Side-chain replacements at the interface of a nanobody and a NUDIX hydrolase

A glutamate projecting from a helix, with a histidine and two glutamines nearby, marked the site studied on the target, a NUDIX hydrolase. Beside this polar group lay a hydrophobic patch of valine and leucine. All structures and outcomes described here were predicted by computation, and none was measured in an experiment.

Target sequence: MLILIAGPYRSGTNDDPALIAQNMHQMEEVALAVYRKGHMPVCGEWTALPLIKTAGSTQLGDAIFNELFHPAAVRLIDHCDGVLRVGGPSSGADEMMREAERKGKLRFWALDEITNRILTAPTD

Starting nanobody sequence: QLQLQESGPGLVKPSETLSLTCTVSGGPVLDENAVWGWIRQPPGKGLEWIGHIYFSRSTYYNPSLENRVTISVDTSKNQFSLKLSSVTAADTAVYYCARQDLIRGNPGYFDYRGQGTLVTVSS

Folding the sequences together gives this model.
């Protein structure tokens, strides 16, 4: 399955770059776990942030950022089989879950709801 | 029900390595949903995050401690550990081992916490 990882990016950070990076890293750890179950993960930020930069955004939450950030992720859901909700409070991540429902996509709230297709013990 | 218990020396000499172990019972340390971490509370101060380790074995450390901290997992003993090198009196604190749920965890907070162990750095 292609599974979008939806979690807080700026929420709970007061725009502190270190806290934003921690939110992103948490989503990427979840993405790695989904990959190791034999699925393909995607974070909306992996596509939206390069588009925002190329469009000429100069700071978080500017007009260009707000034009592209959530709409790019919503468009990406059209190509996903499901969405996995991660992390603490985020209205943006909760909107991704509502969009998944509206589009008839699978919704996941825990890693054990996702079938392990590789059937292997964790490495290391 | 999951339980966490800190163990290690309560007294450490300056410049030495503080070494603590957390024994996990009621569940496996090898858990894809778990983030295992260490926090501390210096006397009269708030909680300070030290770092944590993911199921991937990736580690994430407080930048203020980054070069002195090692967190590791021993699945055979169902334990994870903290090593803090080159300690000073500023490292005197109550140390807690903790668990965060990878999916539902709140930033800066852990779902489960040990009772804490006081470590004093003194000559």
């Amino acid at each position: 399955m292609l599974i979008l990882i939806a979690g807080p990016y700026r929420s709970g950070t007061n725009d502190d770059p270190a806290l934003i990076a921690q939110n992103m890293h948490q989503m990427e750890e979840v993405a790695l776990a989904v990959y190791r179950k034999g699925h393909m993960p995607v974070c909306g930020e992996w596509t939206a942030l390069p588009l925002i930069k190329t469009a000429g955004s100069t700071q978080l939450g500017d007009a260009i950022f707000n034009e592209l950030f959530h709409p790019a992720a919503v468009r990406l859901i059209d190509h996903c089989d499901g969405v996995l909700r991660v992390g603490g409070p985020s209205s943006g991540a909760d909107e991704m879950m509502r969009e998944a429902e509206r589009k008839g996509k699978l919704r996941f709230w825990a890693l054990d709801e996702i079938t392990n297709r590789i059937l292997t013990a964790p490495t290391d | 029900q999951l339980q966490l218990q800190e163990s290690g020396p309560g007294l450490v000499k300056p410049s030495e390595t503080l070494s603590l172990t957390c024994t996990v019972s009621g569940g496996p340390v090898l858990d894809e949903n778990a983030v295992w971490g260490w926090i501390r509370q210096p006397p009269g101060k708030g909680l300070e995050w030290i770092g944590h380790i993911y199921f991937s074995r990736s580690t994430y450390y407080n930048p203020s401690l980054e070069n002195r901290v090692t967190i590791s997992v021993d699945t055979s003993k169902n334990q994870f550990s903290l090593k803090l090198s080159s300690v000073t009196a500023a490292d005197t604190a109550v140390y807690y081992c903790a668990r965060q749920d990878l999916i539902r965890g709140n930033p800066g907070y852990f779902d489960y916490r040990g009772q804490g162990t006081l470590v004093t750095v003194s000559s």

Residues were numbered sequentially along each chain, not by an antibody scheme. In the starting design, the binder's CDR2 loop met that glutamate, Glu29, through Tyr54, Ser56 and Ser58. CDR3 reached target Val30, Val86 and Leu111, while CDR1 lay near target Lys37. Each mutant was made from the running best and compared with it.

(1) The first mutant combined Glu32Asp, Leu102Phe and Arg104Gly. Glu32 had formed a salt bridge with target Lys37 and touched Leu111, Leu102 had rested on target Val30 with a backbone hydrogen bond to Gln26, and Arg104 had grazed target Gly87. The mutant ranked lower, so the starting design was kept. No reliable pose was obtained, and the effects of the three replacements could not be separated.

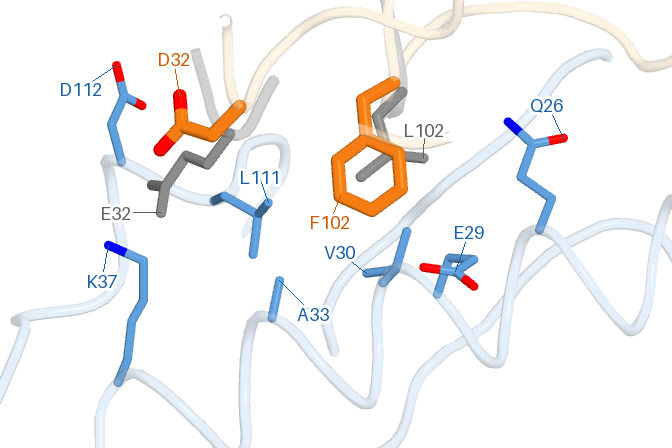
Leu102Phe and Glu32Asp near target Gln26, Val30, Lys37 and Leu111, with old side chains in gray, new ones in orange and target residues in blue. Only one of the repeated predictions is pictured each time, with dashes for its possible hydrogen bonds; only those that persist from model to model count as bonds in the text.

(2) Asn106Pro altered a CDR3 residue that had only brushed target Gly88 and Pro89. This mutant outperformed the start by a wide margin in silico and became the running best. The proline itself made little contact, but binder Gly105 gained a backbone-to-backbone hydrogen bond with target Gly88, Leu102 met target Glu29, and Pro107 met target Gln26. Binder Glu32 drew back from target Leu111. Because proline restricts the backbone, it probably held the loop in a shape that suited the site.

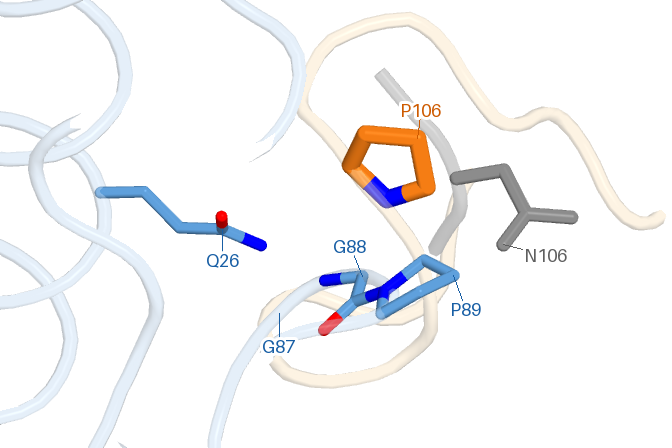
Asn106Pro beside target Gln26, Gly87, Gly88 and Pro89.

(3) In CDR1, Asn33Tyr enlarged a residue in marginal contact with target Leu111. Predicted binding was far worse, and the replacement was dropped. The tyrosine lay against target Lys37 and Leu111 and hydrogen-bonded to the lysine, added contacts that did not explain the decline.

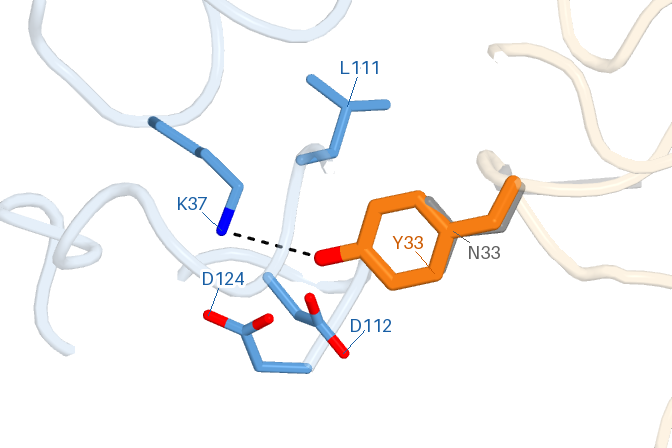
Asn33Tyr with target Lys37, Leu111 and Asp112.

(4) Gly105Ala added a methyl group to a residue whose backbone had hydrogen-bonded to target Gln26 and Gly88. The mutant underperformed the running best in silico. The bond to Gln26 survived and binder Gln100 added another, but the bond to Gly88 disappeared, as did the contact of binder Leu102 with target Glu29. The turn may have depended on the small size or backbone freedom of glycine.

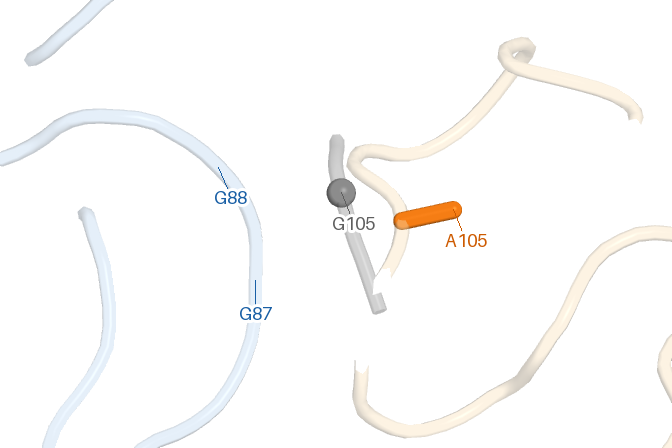
Gly105Ala next to target Gly87 and Gly88.

(5) Tyr54Phe, Phe55Tyr and Tyr60Ile were introduced together in CDR2. Tyr54 had lain against target His25 and Glu29, Phe55 had just reached target Arg36, and Tyr60 had covered target Gln22 and His25. The combination ranked lower and was not retained. All three positions kept their contacts and binder Ser58 gained a hydrogen bond to target His25, but in CDR3, Ile103 lost its packing against target Ala110 and Pro107 against target Gln26. A small shift in the binder's seating was plausible, though no single replacement could be blamed.

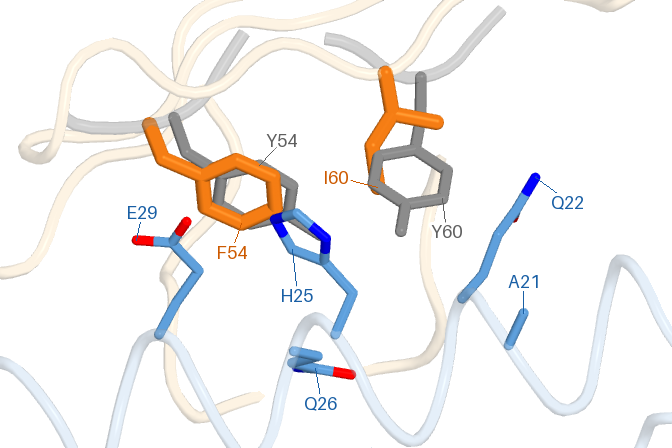
Tyr60Ile and Tyr54Phe facing target Gln22, His25 and Glu29.

(6) Ile103Glu changed a residue that had sat among target Val30, Val86, Ala110 and Leu111, its backbone hydrogen-bonded to that of Gly87. The mutant fell far below the running best in the ranking and could not be placed on the target with confidence. The likely cause was the cost of stripping water from a carboxylate in a hydrophobic pocket.

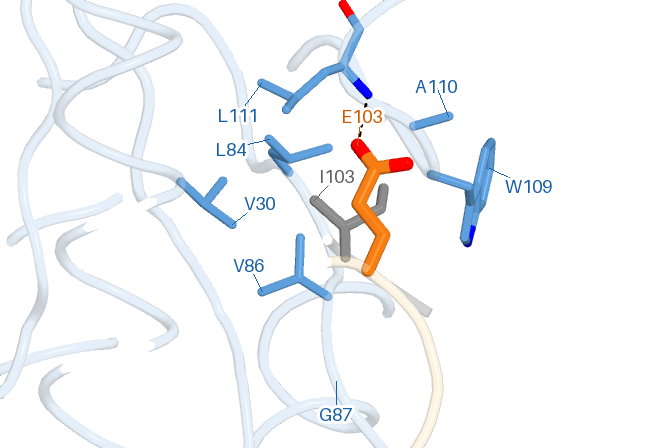
Ile103Glu among target Val30, Val86, Ala110 and Leu111.

(7) Ala34Ser, Tyr60Val and Ile103Val came next. Ala34 had made no consistent target contact, Tyr60 had touched target Gln22 and His25, and Ile103 had occupied the hydrophobic pocket. This mutant was predicted to bind better, and all three replacements were carried forward. Val60 packed only against target Gln22, while Val103 kept target Val30, Val86 and the bond to Gly87. Binder Asn33 gained a hydrogen bond to target Asp112, Ser58 switched its bond from target Glu29 to His25, and Gly105 lost its bond to target Gly88. The smaller side chains may have let the binder settle differently, but the gain could not be assigned to any one change.

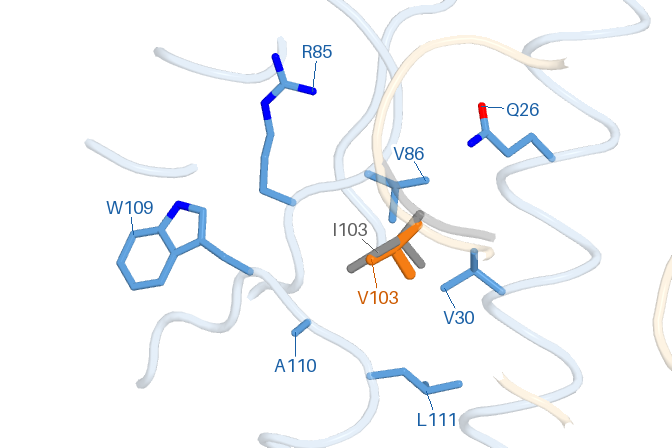
Ile103Val with target Val30, Val86, Ala110 and Leu111.

(8) Tyr54Met exchanged the ring that had rested on target His25 and Glu29 for a flexible chain. The mutant ranked far lower, leaving the running best unchanged. No dependable pose emerged, but methionine presumably lacked the flat, rigid surface that tyrosine offered the helix.

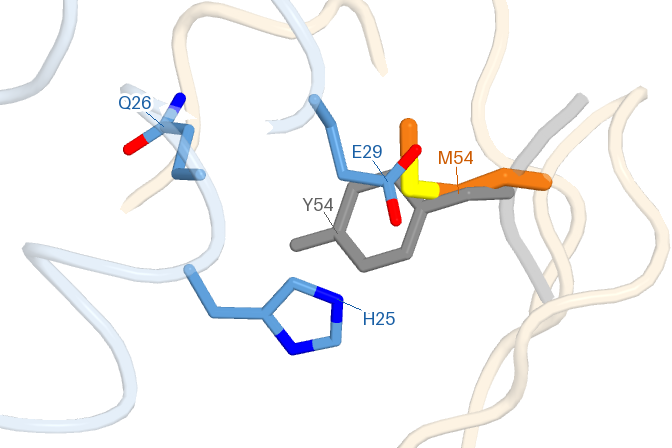
Tyr54Met, laid onto the earlier design's pose, near target His25, Gln26 and Glu29.

(9) Glu32Arg reversed the charge of a residue that by then only skimmed target Lys37 and Leu111. It underperformed heavily in silico, and its placement was uncertain. Repulsion from target Lys37 and the neighbouring Arg36 was a reasonable explanation.

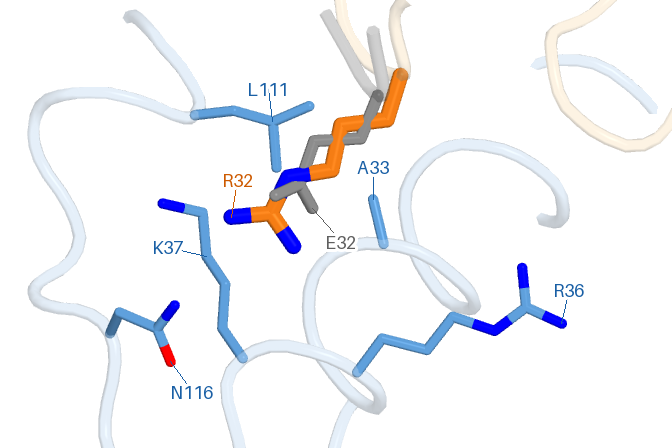
Glu32Arg near target Ala33, Arg36, Lys37 and Leu111.

(10) Tyr54Leu put a branched aliphatic side chain where the tyrosine had met target His25 and Glu29. Much worse binding was predicted, without a trustworthy model of the complex. Together with the methionine mutant, this suggested that hydrophobicity alone could not substitute for the aromatic ring.

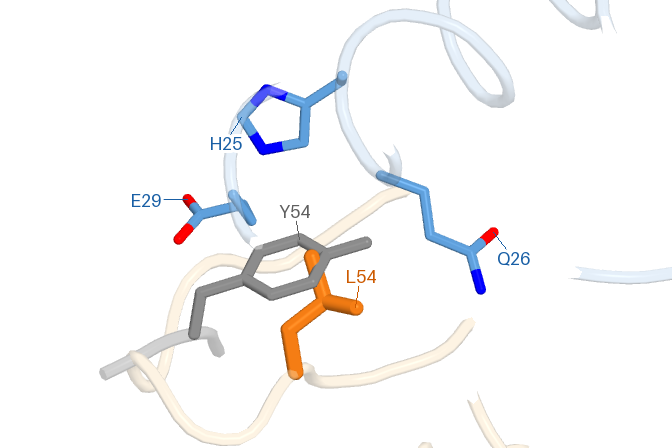
Tyr54Leu opposite target His25, Gln26 and Glu29.

(11) Glu32Tyr, Tyr54His and Pro106Gln changed all three loops. Glu32 had lightly touched target Lys37 and Leu111, Tyr54 had covered target His25 and Glu29, and Pro106 had come to rest on target Gly88. The mutant ranked far below the running best, and its contacts could not be established. Removing the proline and the tyrosine, each favored in single replacements, probably contributed, although their shares were unknown.

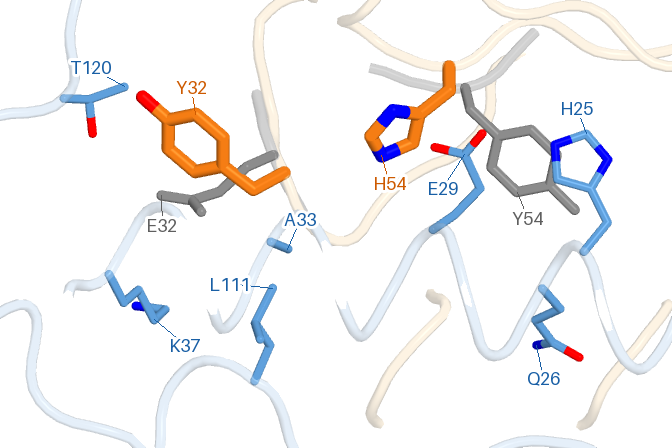
Glu32Tyr and Tyr54His, laid onto the earlier design's pose, with target His25, Glu29, Lys37 and Leu111.

(12) Another mutant carried Asn33Tyr, Val103Ile and Gly105Ala. Asn33 had hydrogen-bonded to target Asp112, Val103 had engaged target Val30, Val86 and Gly87, and the Gly105 backbone had bonded to target Gln26. In silico it underperformed by a large margin and yielded no reliable pose. Asn33Tyr and Gly105Ala had each ranked lower alone, making them likelier causes than the return to isoleucine.

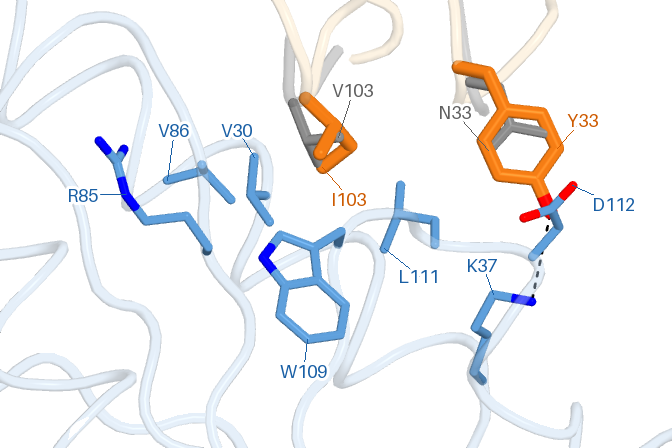
Val103Ile and Asn33Tyr with target Val30, Lys37, Val86 and Asp112.

(13) Glu32Val placed a small hydrophobic residue where the glutamate had grazed target Lys37 and Leu111. The mutant ranked higher and became the running best. Binder Val32 settled against target Ala33, binder Phe55 gained contacts with target Leu32 and Ala33, and binder Val103 reached target Leu111. With the original salt bridge already gone, a compact nonpolar group apparently allowed a closer approach to the helix.

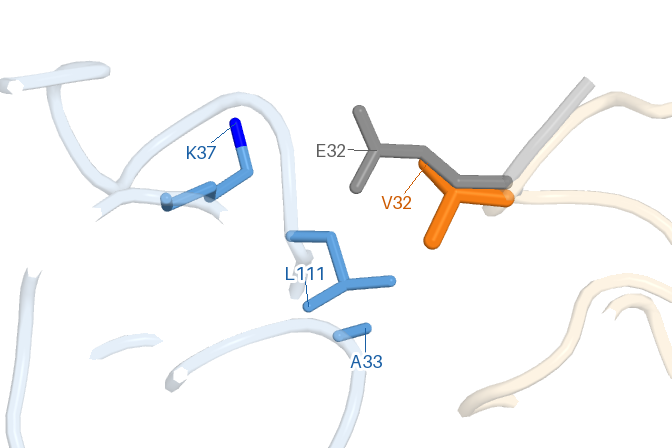
Glu32Val beside target Ala33, Lys37 and Leu111.

(14) Ser56Ile replaced a serine that had hydrogen-bonded to target Glu29. The mutant was predicted to bind far worse and was set aside. Its pose was unresolved, but isoleucine had no hydroxyl to offer the carboxylate and may also have crowded it.

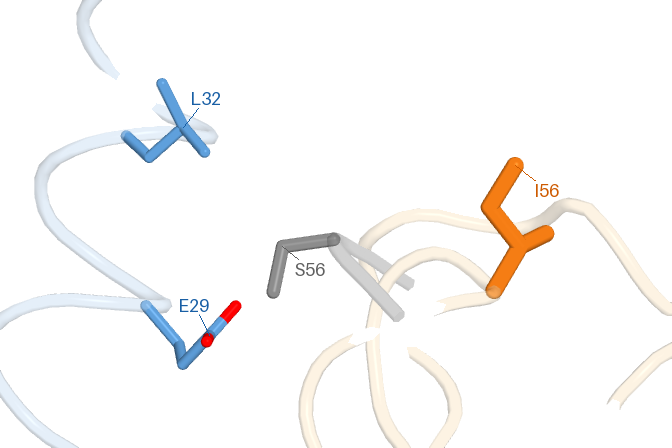
Ser56Ile, laid onto the earlier design's pose, near target Glu29 and Leu32.

(15) Tyr54Phe, Ser58Asp and Val60Ile were combined in CDR2. Tyr54 had contacted target His25 and Glu29, Ser58 had hydrogen-bonded to target His25, and Val60 had touched target Gln22. The result ranked far lower than the running best. Phe54 kept the ring's contacts and Ile60 reached target Gln22 and His25, while binder Pro107 lost its packing against target Gln26. Asp58 bonded to and leaned on target His25 but brought its negative charge close to Glu29. That repulsion was a likely contributor, although Phe54 and Ile60 had also appeared together in the lower-ranked fifth mutant.

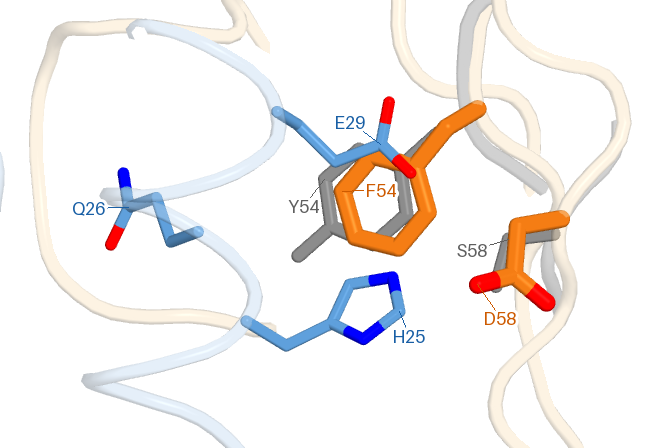
Tyr54Phe and Ser58Asp facing target His25, Gln26 and Glu29.

The best design overall was the thirteenth mutant, which carried Glu32Val, Ala34Ser, Tyr60Val, Ile103Val and Asn106Pro. It ranked far above the start, and its interface was predicted with confidence.

Final nanobody sequence: QLQLQESGPGLVKPSETLSLTCTVSGGPVLDVNSVWGWIRQPPGKGLEWIGHIYFSRSTVYNPSLENRVTISVDTSKNQFSLKLSSVTAADTAVYYCARQDLVRGPPGYFDYRGQGTLVTVSS

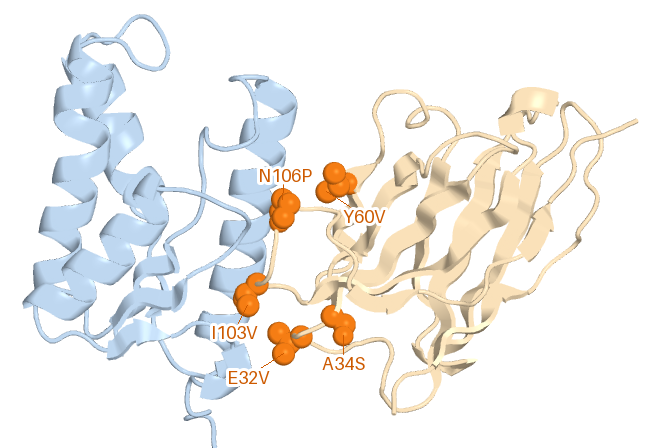
The whole final complex, with the target in pale blue, the binder in pale orange and side chains differing from the start as orange spheres.

Around target His25 and Glu29, the predictions favored a binder with tyrosine at position 54 and small, neutral hydrogen-bonding residues at 56 and 58. In CDR3 they favored an aliphatic residue at 103, valine or isoleucine, for the pocket formed by target Val30, Val86 and Leu111. Glycine at 105 and proline at 106 appeared to shape that loop for backbone hydrogen bonds to the target, with binder Leu102 and Pro107 packed against the helix. In CDR1, valine at 32 suited target Ala33, and asparagine at 33 paired with target Asp112. The predictions disfavored an acidic residue at 103, aliphatic substitutes at 54, a bulky hydrophobe at 56, arginine at 32, tyrosine at 33, alanine at 105 and, less certainly, a negative charge beside target Glu29.